The target was a DUF4864 domain-containing protein from Betaproteobacteria.

Target sequence: MKSSIAVALLAGAMLAQTAFAQTATARQQFELGANAYIKDGANAAIASWLKGSALEGNVQATSQANGLKQIEDFYGKPESFEVLRETQVSERAVTLLAVINFQKGPLYTRFNLYRLQGGGWVTA

Starting minibinder sequence: DSFSLFPFYLILSPSFLLGMIKQRKKKGMSFKDAFAKLASIYRQQGMSPESLKKALKKLYKLAEKVYSEEDDDQ

Predicted starting complex, target first:
Amino acid sequence: MKSSIAVALLAGAMLAQTAFAQTATARQQFELGANAYIKDGANAAIASWLKGSALEGNVQATSQANGLKQIEDFYGKPESFEVLRETQVSERAVTLLAVINFQKGPLYTRFNLYRLQGGGWVTA
Amino acid sequence: DSFSLFPFYLILSPSFLLGMIKQRKKKGMSFKDAFAKLASIYRQQGMSPESLKKALKKLYKLAEKVYSEEDDDQ
Repeated sequence: MKSSIAVALLAGAMLAQTAFAQTATARQQFELGANAYIKDGANAAIASWLKGSALEGNVQATSQANGLKQIEDFYGKPESFEVLRETQVSERAVTLLAVINFQKGPLYTRFNLYRLQGGGWVTA
Repeated sequence: DSFSLFPFYLILSPSFLLGMIKQRKKKGMSFKDAFAKLASIYRQQGMSPESLKKALKKLYKLAEKVYSEEDDDQ
């Protein structure tokens, strides 16, 4: 009965391949990081927005979390967000204007989003 | 001036900047330090040299206005 081991290895490999899905739209890519901001704070938001991009792990880009923390000192915690405008800039590029609603005021942001050849979106 | 080398950009209004500068002055922060901390937000946004220069010039004028009001207090 050695066939059970081979079946388990194939099933294990198939399960490992289903663990991660790409963002299907530019809006979904923005919202992934915006939700992380509300749930897990500024560092989590920036890491989520930079994931998969050419700037992932870049110290200066990652330091943008400090700007959000400065805003929190003035406006309090983020509570919600709204996408205000989505503009197709090119076939694979979208610019997105959003507001993050904090306890005491709004922060307007602009995002550049890009579709990779494989179909997933990154913040670029 | 909105094209950034980084994937996102925080849009900071004059009223927001004035509010933050006034709060920092009230906490005893120097003009130099208050300006530098907000300037770091712009420097970390990957702006072009021209856009960064314009933003920092406007920030400097706002901070100068707030801190010169301290000189008018008795």

All structures and effects on binding described here came from computational prediction, and none was measured.

## Trial 1: Pro7 and Leu38

With lysine in place of the binder's Pro7 and phenylalanine in place of Leu38, the variant showed far poorer predicted binding than the parent sequence, meaning the best design so far. No reliable complex emerged. Pro7 had rested against the target's Leu50, Leu55, Thr123 and Ala124, a largely nonpolar patch ill suited to a charge, but either edit could have been responsible. Both were dropped.

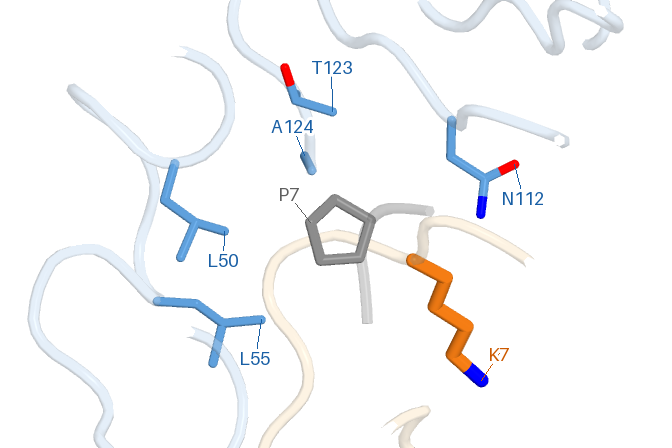
Lysine in place of Pro7, laid onto the parent's pose near target Leu50, Leu55 and Thr123, with the old side chain gray, the new one orange and target residues blue. These views use one predicted model apiece and draw its polar contacts as dashes; a bond that most other predictions lack is treated as absent in the text.

## Trial 2: Arg24

Leucine in place of Arg24, in the binder's first helix, was expected to bind less tightly than the parent sequence. It traded a hydrogen bond to target Gln70 for packing against Phe74. Binder Met20 and Lys37 also lost hold of Gln70, and gains elsewhere apparently did not compensate. Arginine stayed.

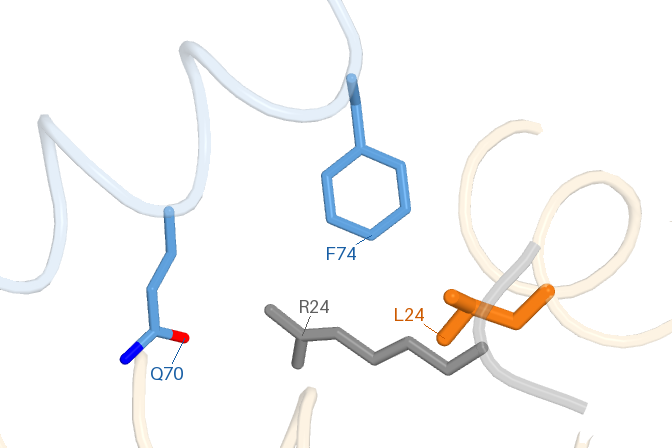
Leucine in place of Arg24, with target Gln70 and Phe74.

## Trial 3: Phe6

No effect on affinity was predicted for leucine in place of the binder's Phe6. This loop residue kept target Gln60 and Ala61 and exchanged Leu55 for Gln64, suggesting that a smaller hydrophobic group could serve. The edit was not kept.

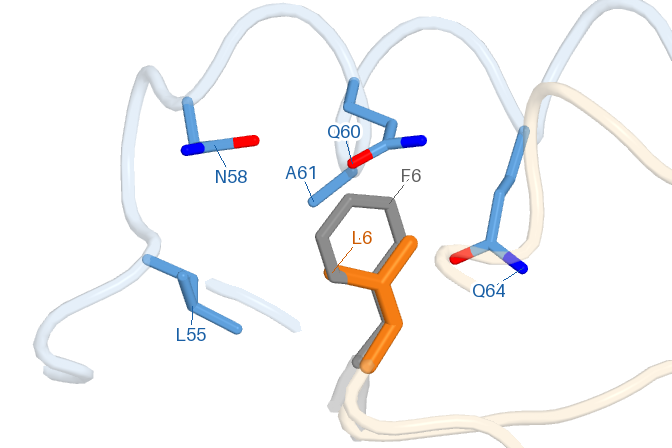
Leucine in place of Phe6, with target Leu55, Gln60, Ala61 and Gln64.

## Trial 4: Phe6 and Phe8

Leucine in place of the binder's Phe6, with tyrosine in place of Phe8, showed essentially unchanged predicted binding. Phe8, on the binder's strand, had sat among target Ile46, Trp49, Gln64 and Phe111. Tyrosine exchanged Trp49 for Leu50 and hydrogen-bonded to the Ala61 backbone, but the bond to Gln64 disappeared. Neither edit was retained.

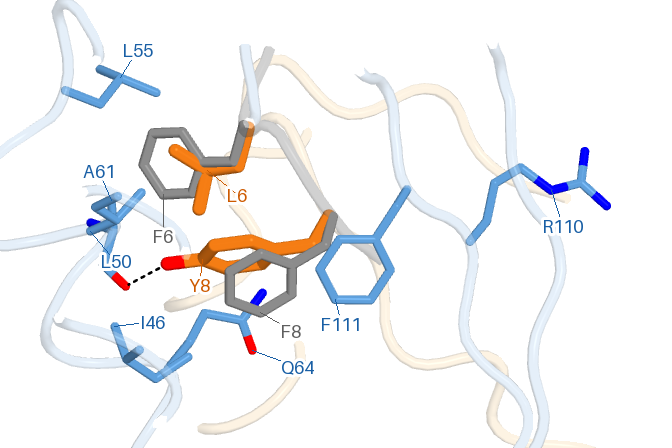
Tyrosine in place of Phe8 and leucine in place of Phe6, with target Ile46, Leu50, Ala61 and Phe111.

## Trial 5: Phe6 and Met20

Aspartate in place of the binder's Phe6, with phenylalanine in place of Met20, was expected to bind far less tightly, and both were discarded. The variant had no dependable placement. A charge beside target Leu55 or a rigid ring against Gln70 and Phe74 might each have been at fault.

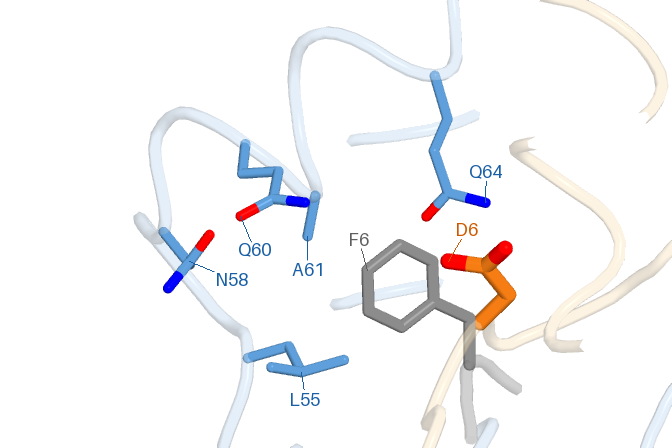
Aspartate in place of Phe6, with target Leu55, Gln60 and Ala61.

## Trial 6: Leu38

Alanine in place of Leu38, in the binder's second helix, had no appreciable predicted effect on affinity. Both side chains only grazed target Gln70, so leucine's bulk seemed to add little there. The parent sequence stood.

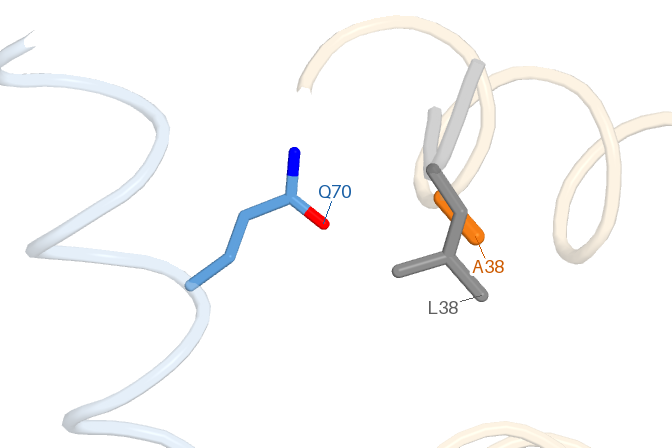
Alanine in place of Leu38, with target Gln70.

## Trial 7: Gly19

Phenylalanine in place of Gly19, in the binder's first helix, showed poorer predicted binding and was dropped. The ring packed against target Phe74, which glycine had scarcely reached. The added contact did not explain the loss.

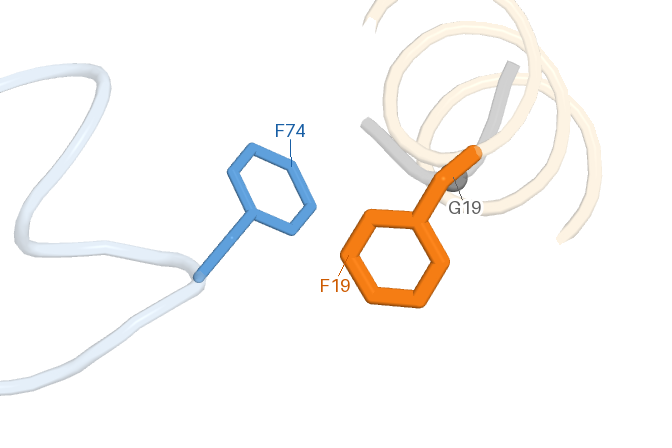
Phenylalanine in place of Gly19, with target Phe74.

## Trial 8: Phe8

Tryptophan in place of the binder's Phe8 was expected to bind about as well as the parent sequence. It kept the same target neighbors, still hydrogen-bonded to Gln64, and also reached Thr123. The pocket apparently accepted a larger ring without rewarding it, and the edit was set aside.

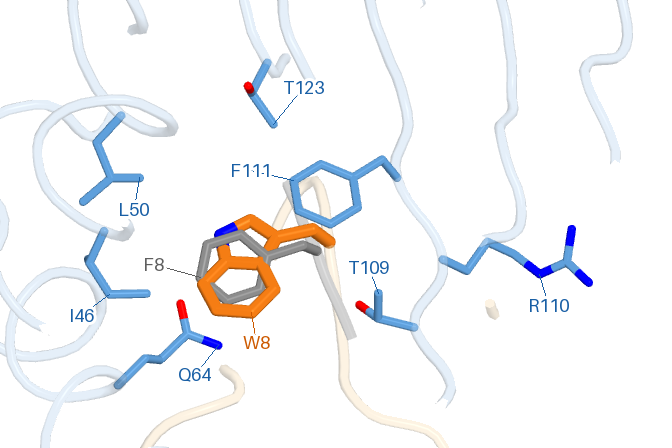
Tryptophan in place of Phe8, with target Ile46, Gln64, Phe111 and Thr123.

## Trial 9: Leu38

The predicted effect on affinity of aspartate in place of the binder's Leu38 was detrimental. Aspartate made no lasting target contact, and neighboring Lys37 lost its backbone hydrogen bond to target Gln70. Since alanine had been tolerated, the charge or a disturbed helix seemed likelier causes than lost bulk. Leucine stayed.

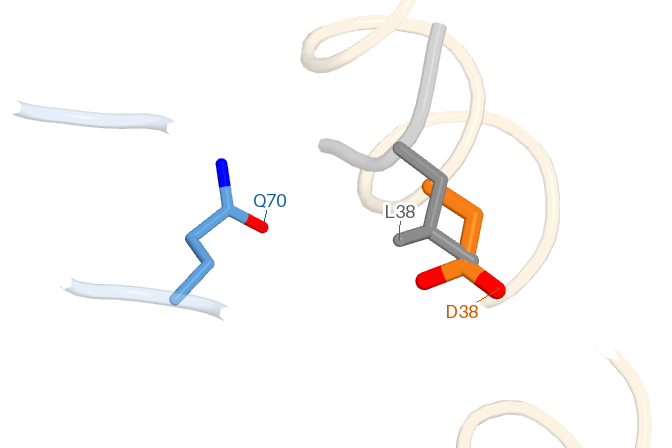
Aspartate in place of Leu38, with target Gln70.

## Trial 10: Leu10

Arginine in place of Leu10, on the binder's strand, showed far poorer predicted binding and was rejected. No credible complex formed. Leucine had nestled against target Leu68 and Leu107, where burying a long, charged side chain was probably too costly.

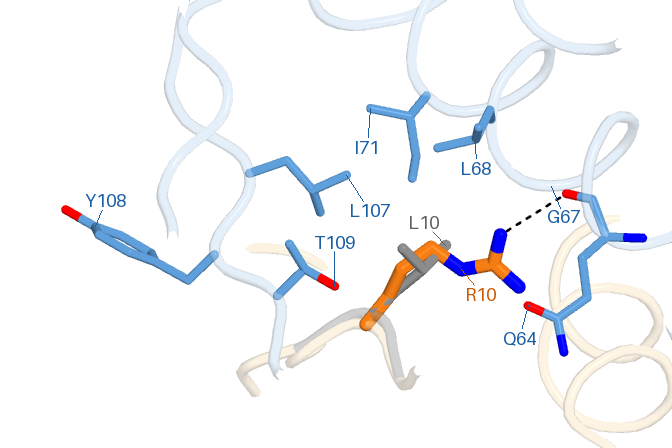
Arginine in place of Leu10, with target Leu68 and Leu107.

## Trial 11: Arg24 and Gln44

Glutamine in place of the binder's Arg24, with arginine in place of Gln44, was expected to bind less tightly. Position 24 lost its hydrogen bond to target Gln70. Arg44, on the second helix, supplied another and reached Asn66, but binder Ile41 lost target Gly67. The edits' effects could not be separated, and neither was kept.

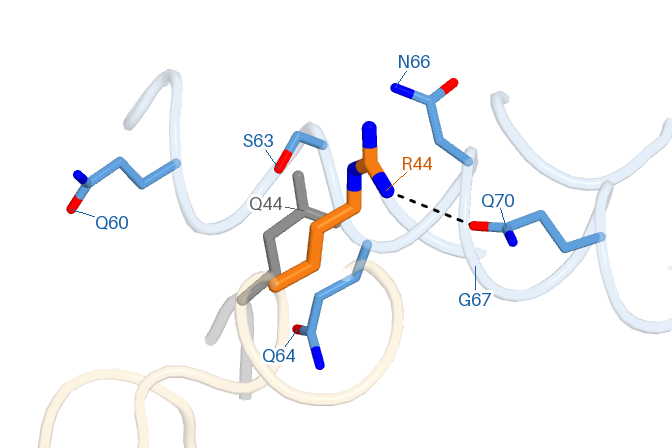
Arginine in place of Gln44, with target Ser63, Asn66 and Gln70.

## Trial 12: Leu38

Tyrosine in place of the binder's Leu38 was strongly detrimental to predicted affinity, leaving no trustworthy pose. Leucine had hardly met the target, so the ring may have disrupted the binder's own packing. Phenylalanine might have done likewise in the first trial. The edit was discarded.

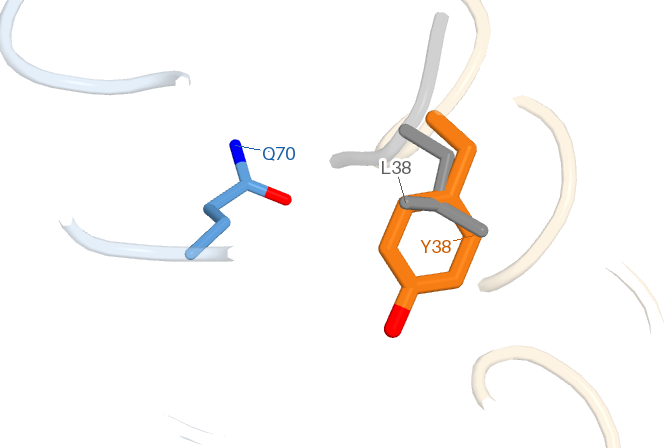
Tyrosine in place of Leu38, with target Gln70.

## Trial 13: Phe3 and Gln45

Isoleucine in place of the binder's Phe3, with phenylalanine in place of Gln45, showed far poorer predicted binding, and both were dropped. The complex could not be modelled with confidence. Phe3 had made no consistent contact and Gln45 had only brushed target Gln64, so the contacts offered no explanation.

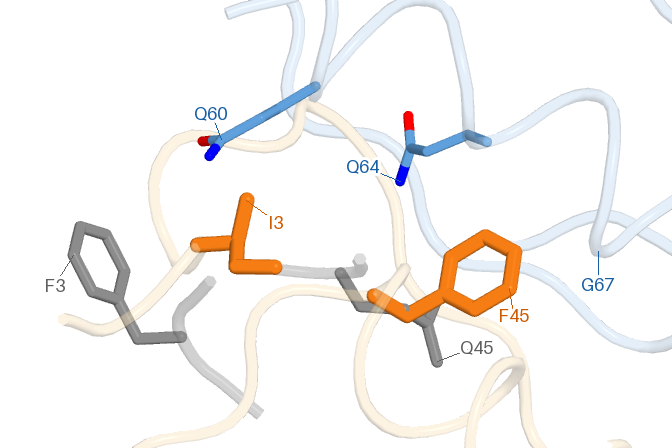
Phenylalanine in place of Gln45 and isoleucine in place of Phe3, with target Gln60, Gln64 and Gly67.

## Trial 14: Met20

Glutamine in place of the binder's Met20 was expected to bind less tightly than the parent sequence. It still met target Phe74 but no longer packed against Gln70. A polar amide probably covered this helical surface less well than methionine, which was retained.

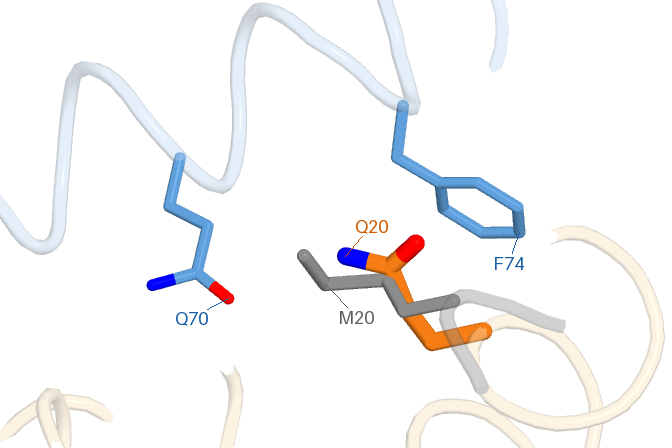
Glutamine in place of Met20, with target Gln70 and Phe74.

## Trial 15: Phe16 and Gly19

The predicted effect of asparagine in place of the binder's Phe16, with proline in place of Gly19, was strongly detrimental. Packing against target Ile71, Phe74 and Tyr75 gave way to a hydrogen bond from Asn16 to Tyr75. Proline met Phe74 but may have distorted the first helix, where Met20 and Arg24 lost target Gln70. Either edit could have contributed, and neither was kept.

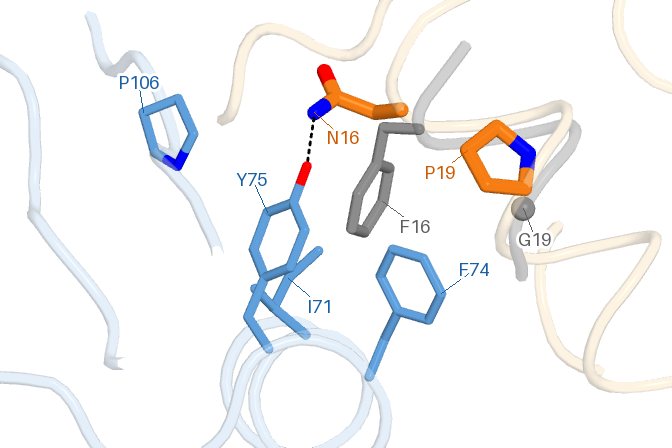
Asparagine in place of Phe16 and proline in place of Gly19, with target Ile71, Phe74 and Tyr75.

## Trial 16: Gly19

Valine in place of the binder's Gly19 showed poorer predicted binding. Like glycine, it only skimmed target Phe74. Together with the phenylalanine result, this hinted that bulk was unwelcome here, though the contacts did not show why. Glycine stayed.

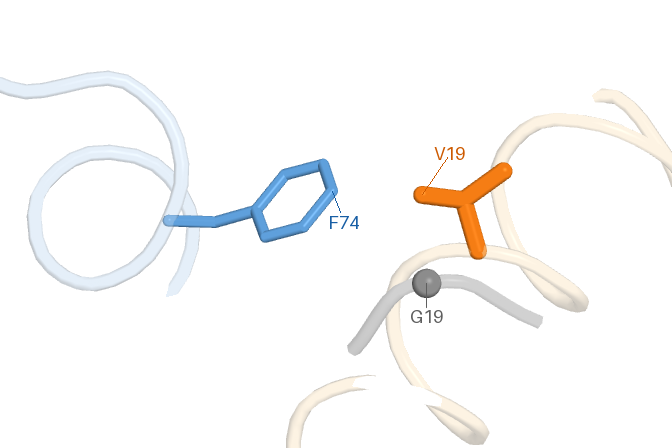
Valine in place of Gly19, with target Phe74.

## Trial 17: Phe8

Isoleucine in place of the binder's Phe8 was expected to bind far more tightly, and the variant became the parent sequence. It kept target Trp49, Phe111 and the backbone hydrogen bond to Gln64, gave up Ile46, and gained Leu50 and Thr123. Its compact, branched shape, which also suits strands, plausibly fitted the pocket better than any of the rings.

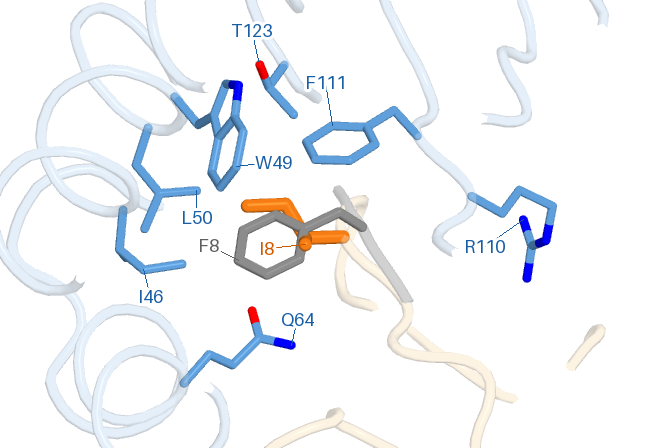
Isoleucine in place of Phe8, with target Trp49, Leu50, Phe111 and Thr123.

## Trial 18: Leu5 and Gln44

The predicted effect on affinity of asparagine in place of the binder's Leu5, with aspartate in place of Gln44, was beneficial, and both joined the parent sequence. Position 5 lost its faint contact with target Leu55, while Asp44 lay against Ser63 as glutamine had. The contacts did not account for the gain, and neither edit could be credited alone.

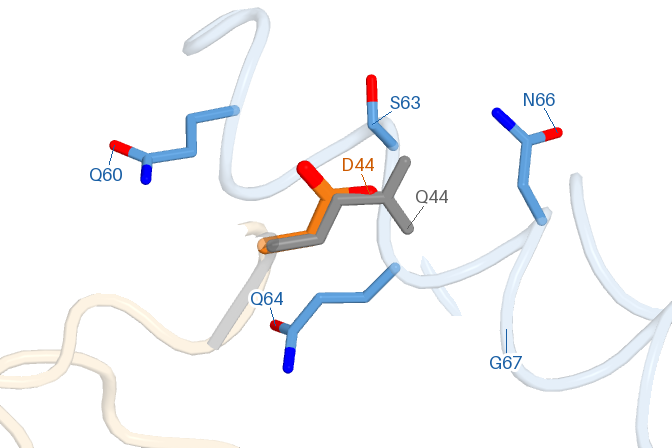
Aspartate in place of Gln44, with target Ser63 and neighboring Gln60 and Gln64.

## Trial 19: Phe16

Leucine in place of the binder's Phe16 showed better predicted binding and was carried forward. It kept target Phe74 and Tyr75, while binder Met20 took over Ile71 and Leu10 gained target Gly67. A smaller side chain that remained hydrophobic may have let the helix settle more snugly.

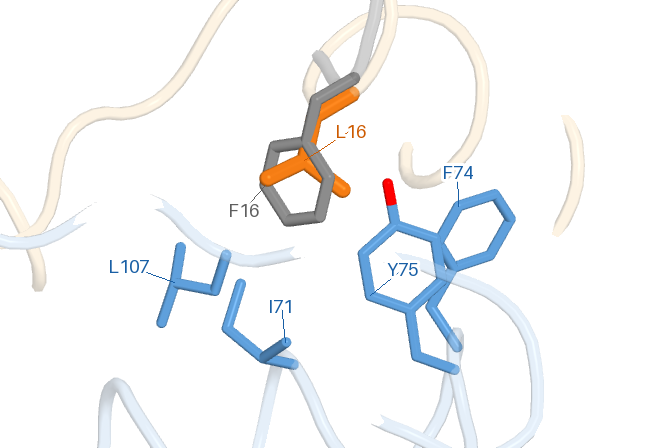
Leucine in place of Phe16, with target Ile71, Phe74 and Tyr75.

## What the predictions favored

The best design carried Asn5, Ile8, Leu16 and Asp44. It had a confidently modelled interface and was predicted to bind far better than the start.

Final sequence: DSFSNFPIYLILSPSLLLGMIKQRKKKGMSFKDAFAKLASIYRDQGMSPESLKKALKKLYKLAEKVYSEEDDDQ

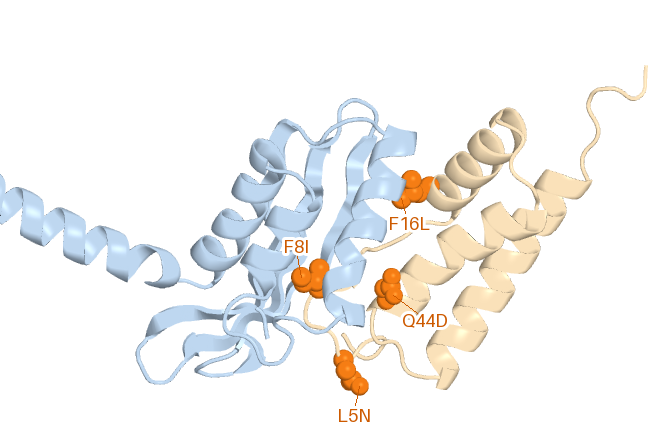
The final complex, with the target pale blue, the binder pale orange and the side chains that differ from the start as orange spheres.

The predictions favored a binder whose Pro7, Tyr9 and Ile11 paired through backbone hydrogen bonds with the target's strand at Asn112, Arg110 and Tyr108. Hydrophobic side chains accompanied this pairing: phenylalanine or leucine at binder position 6, leucine at 10 against target Leu68, and above all isoleucine at 8 among target Trp49, Leu50 and Phe111.

Along the target's helix, they favored binder Leu16 and Met20 covering Ile71, Phe74 and Tyr75, with binder Arg24 and the Lys37 backbone hydrogen-bonding to target Gln70. Binder Asn5 and Asp44 were supported only as a pair.

The edits to avoid in the binder were a positive charge at 10, a polar amide at 20, loss of arginine at 24, bulk at 19, and aspartate or tyrosine at 38. At positions 8 and 16, a well-fitting aliphatic side chain was predicted to serve better than a larger aromatic one.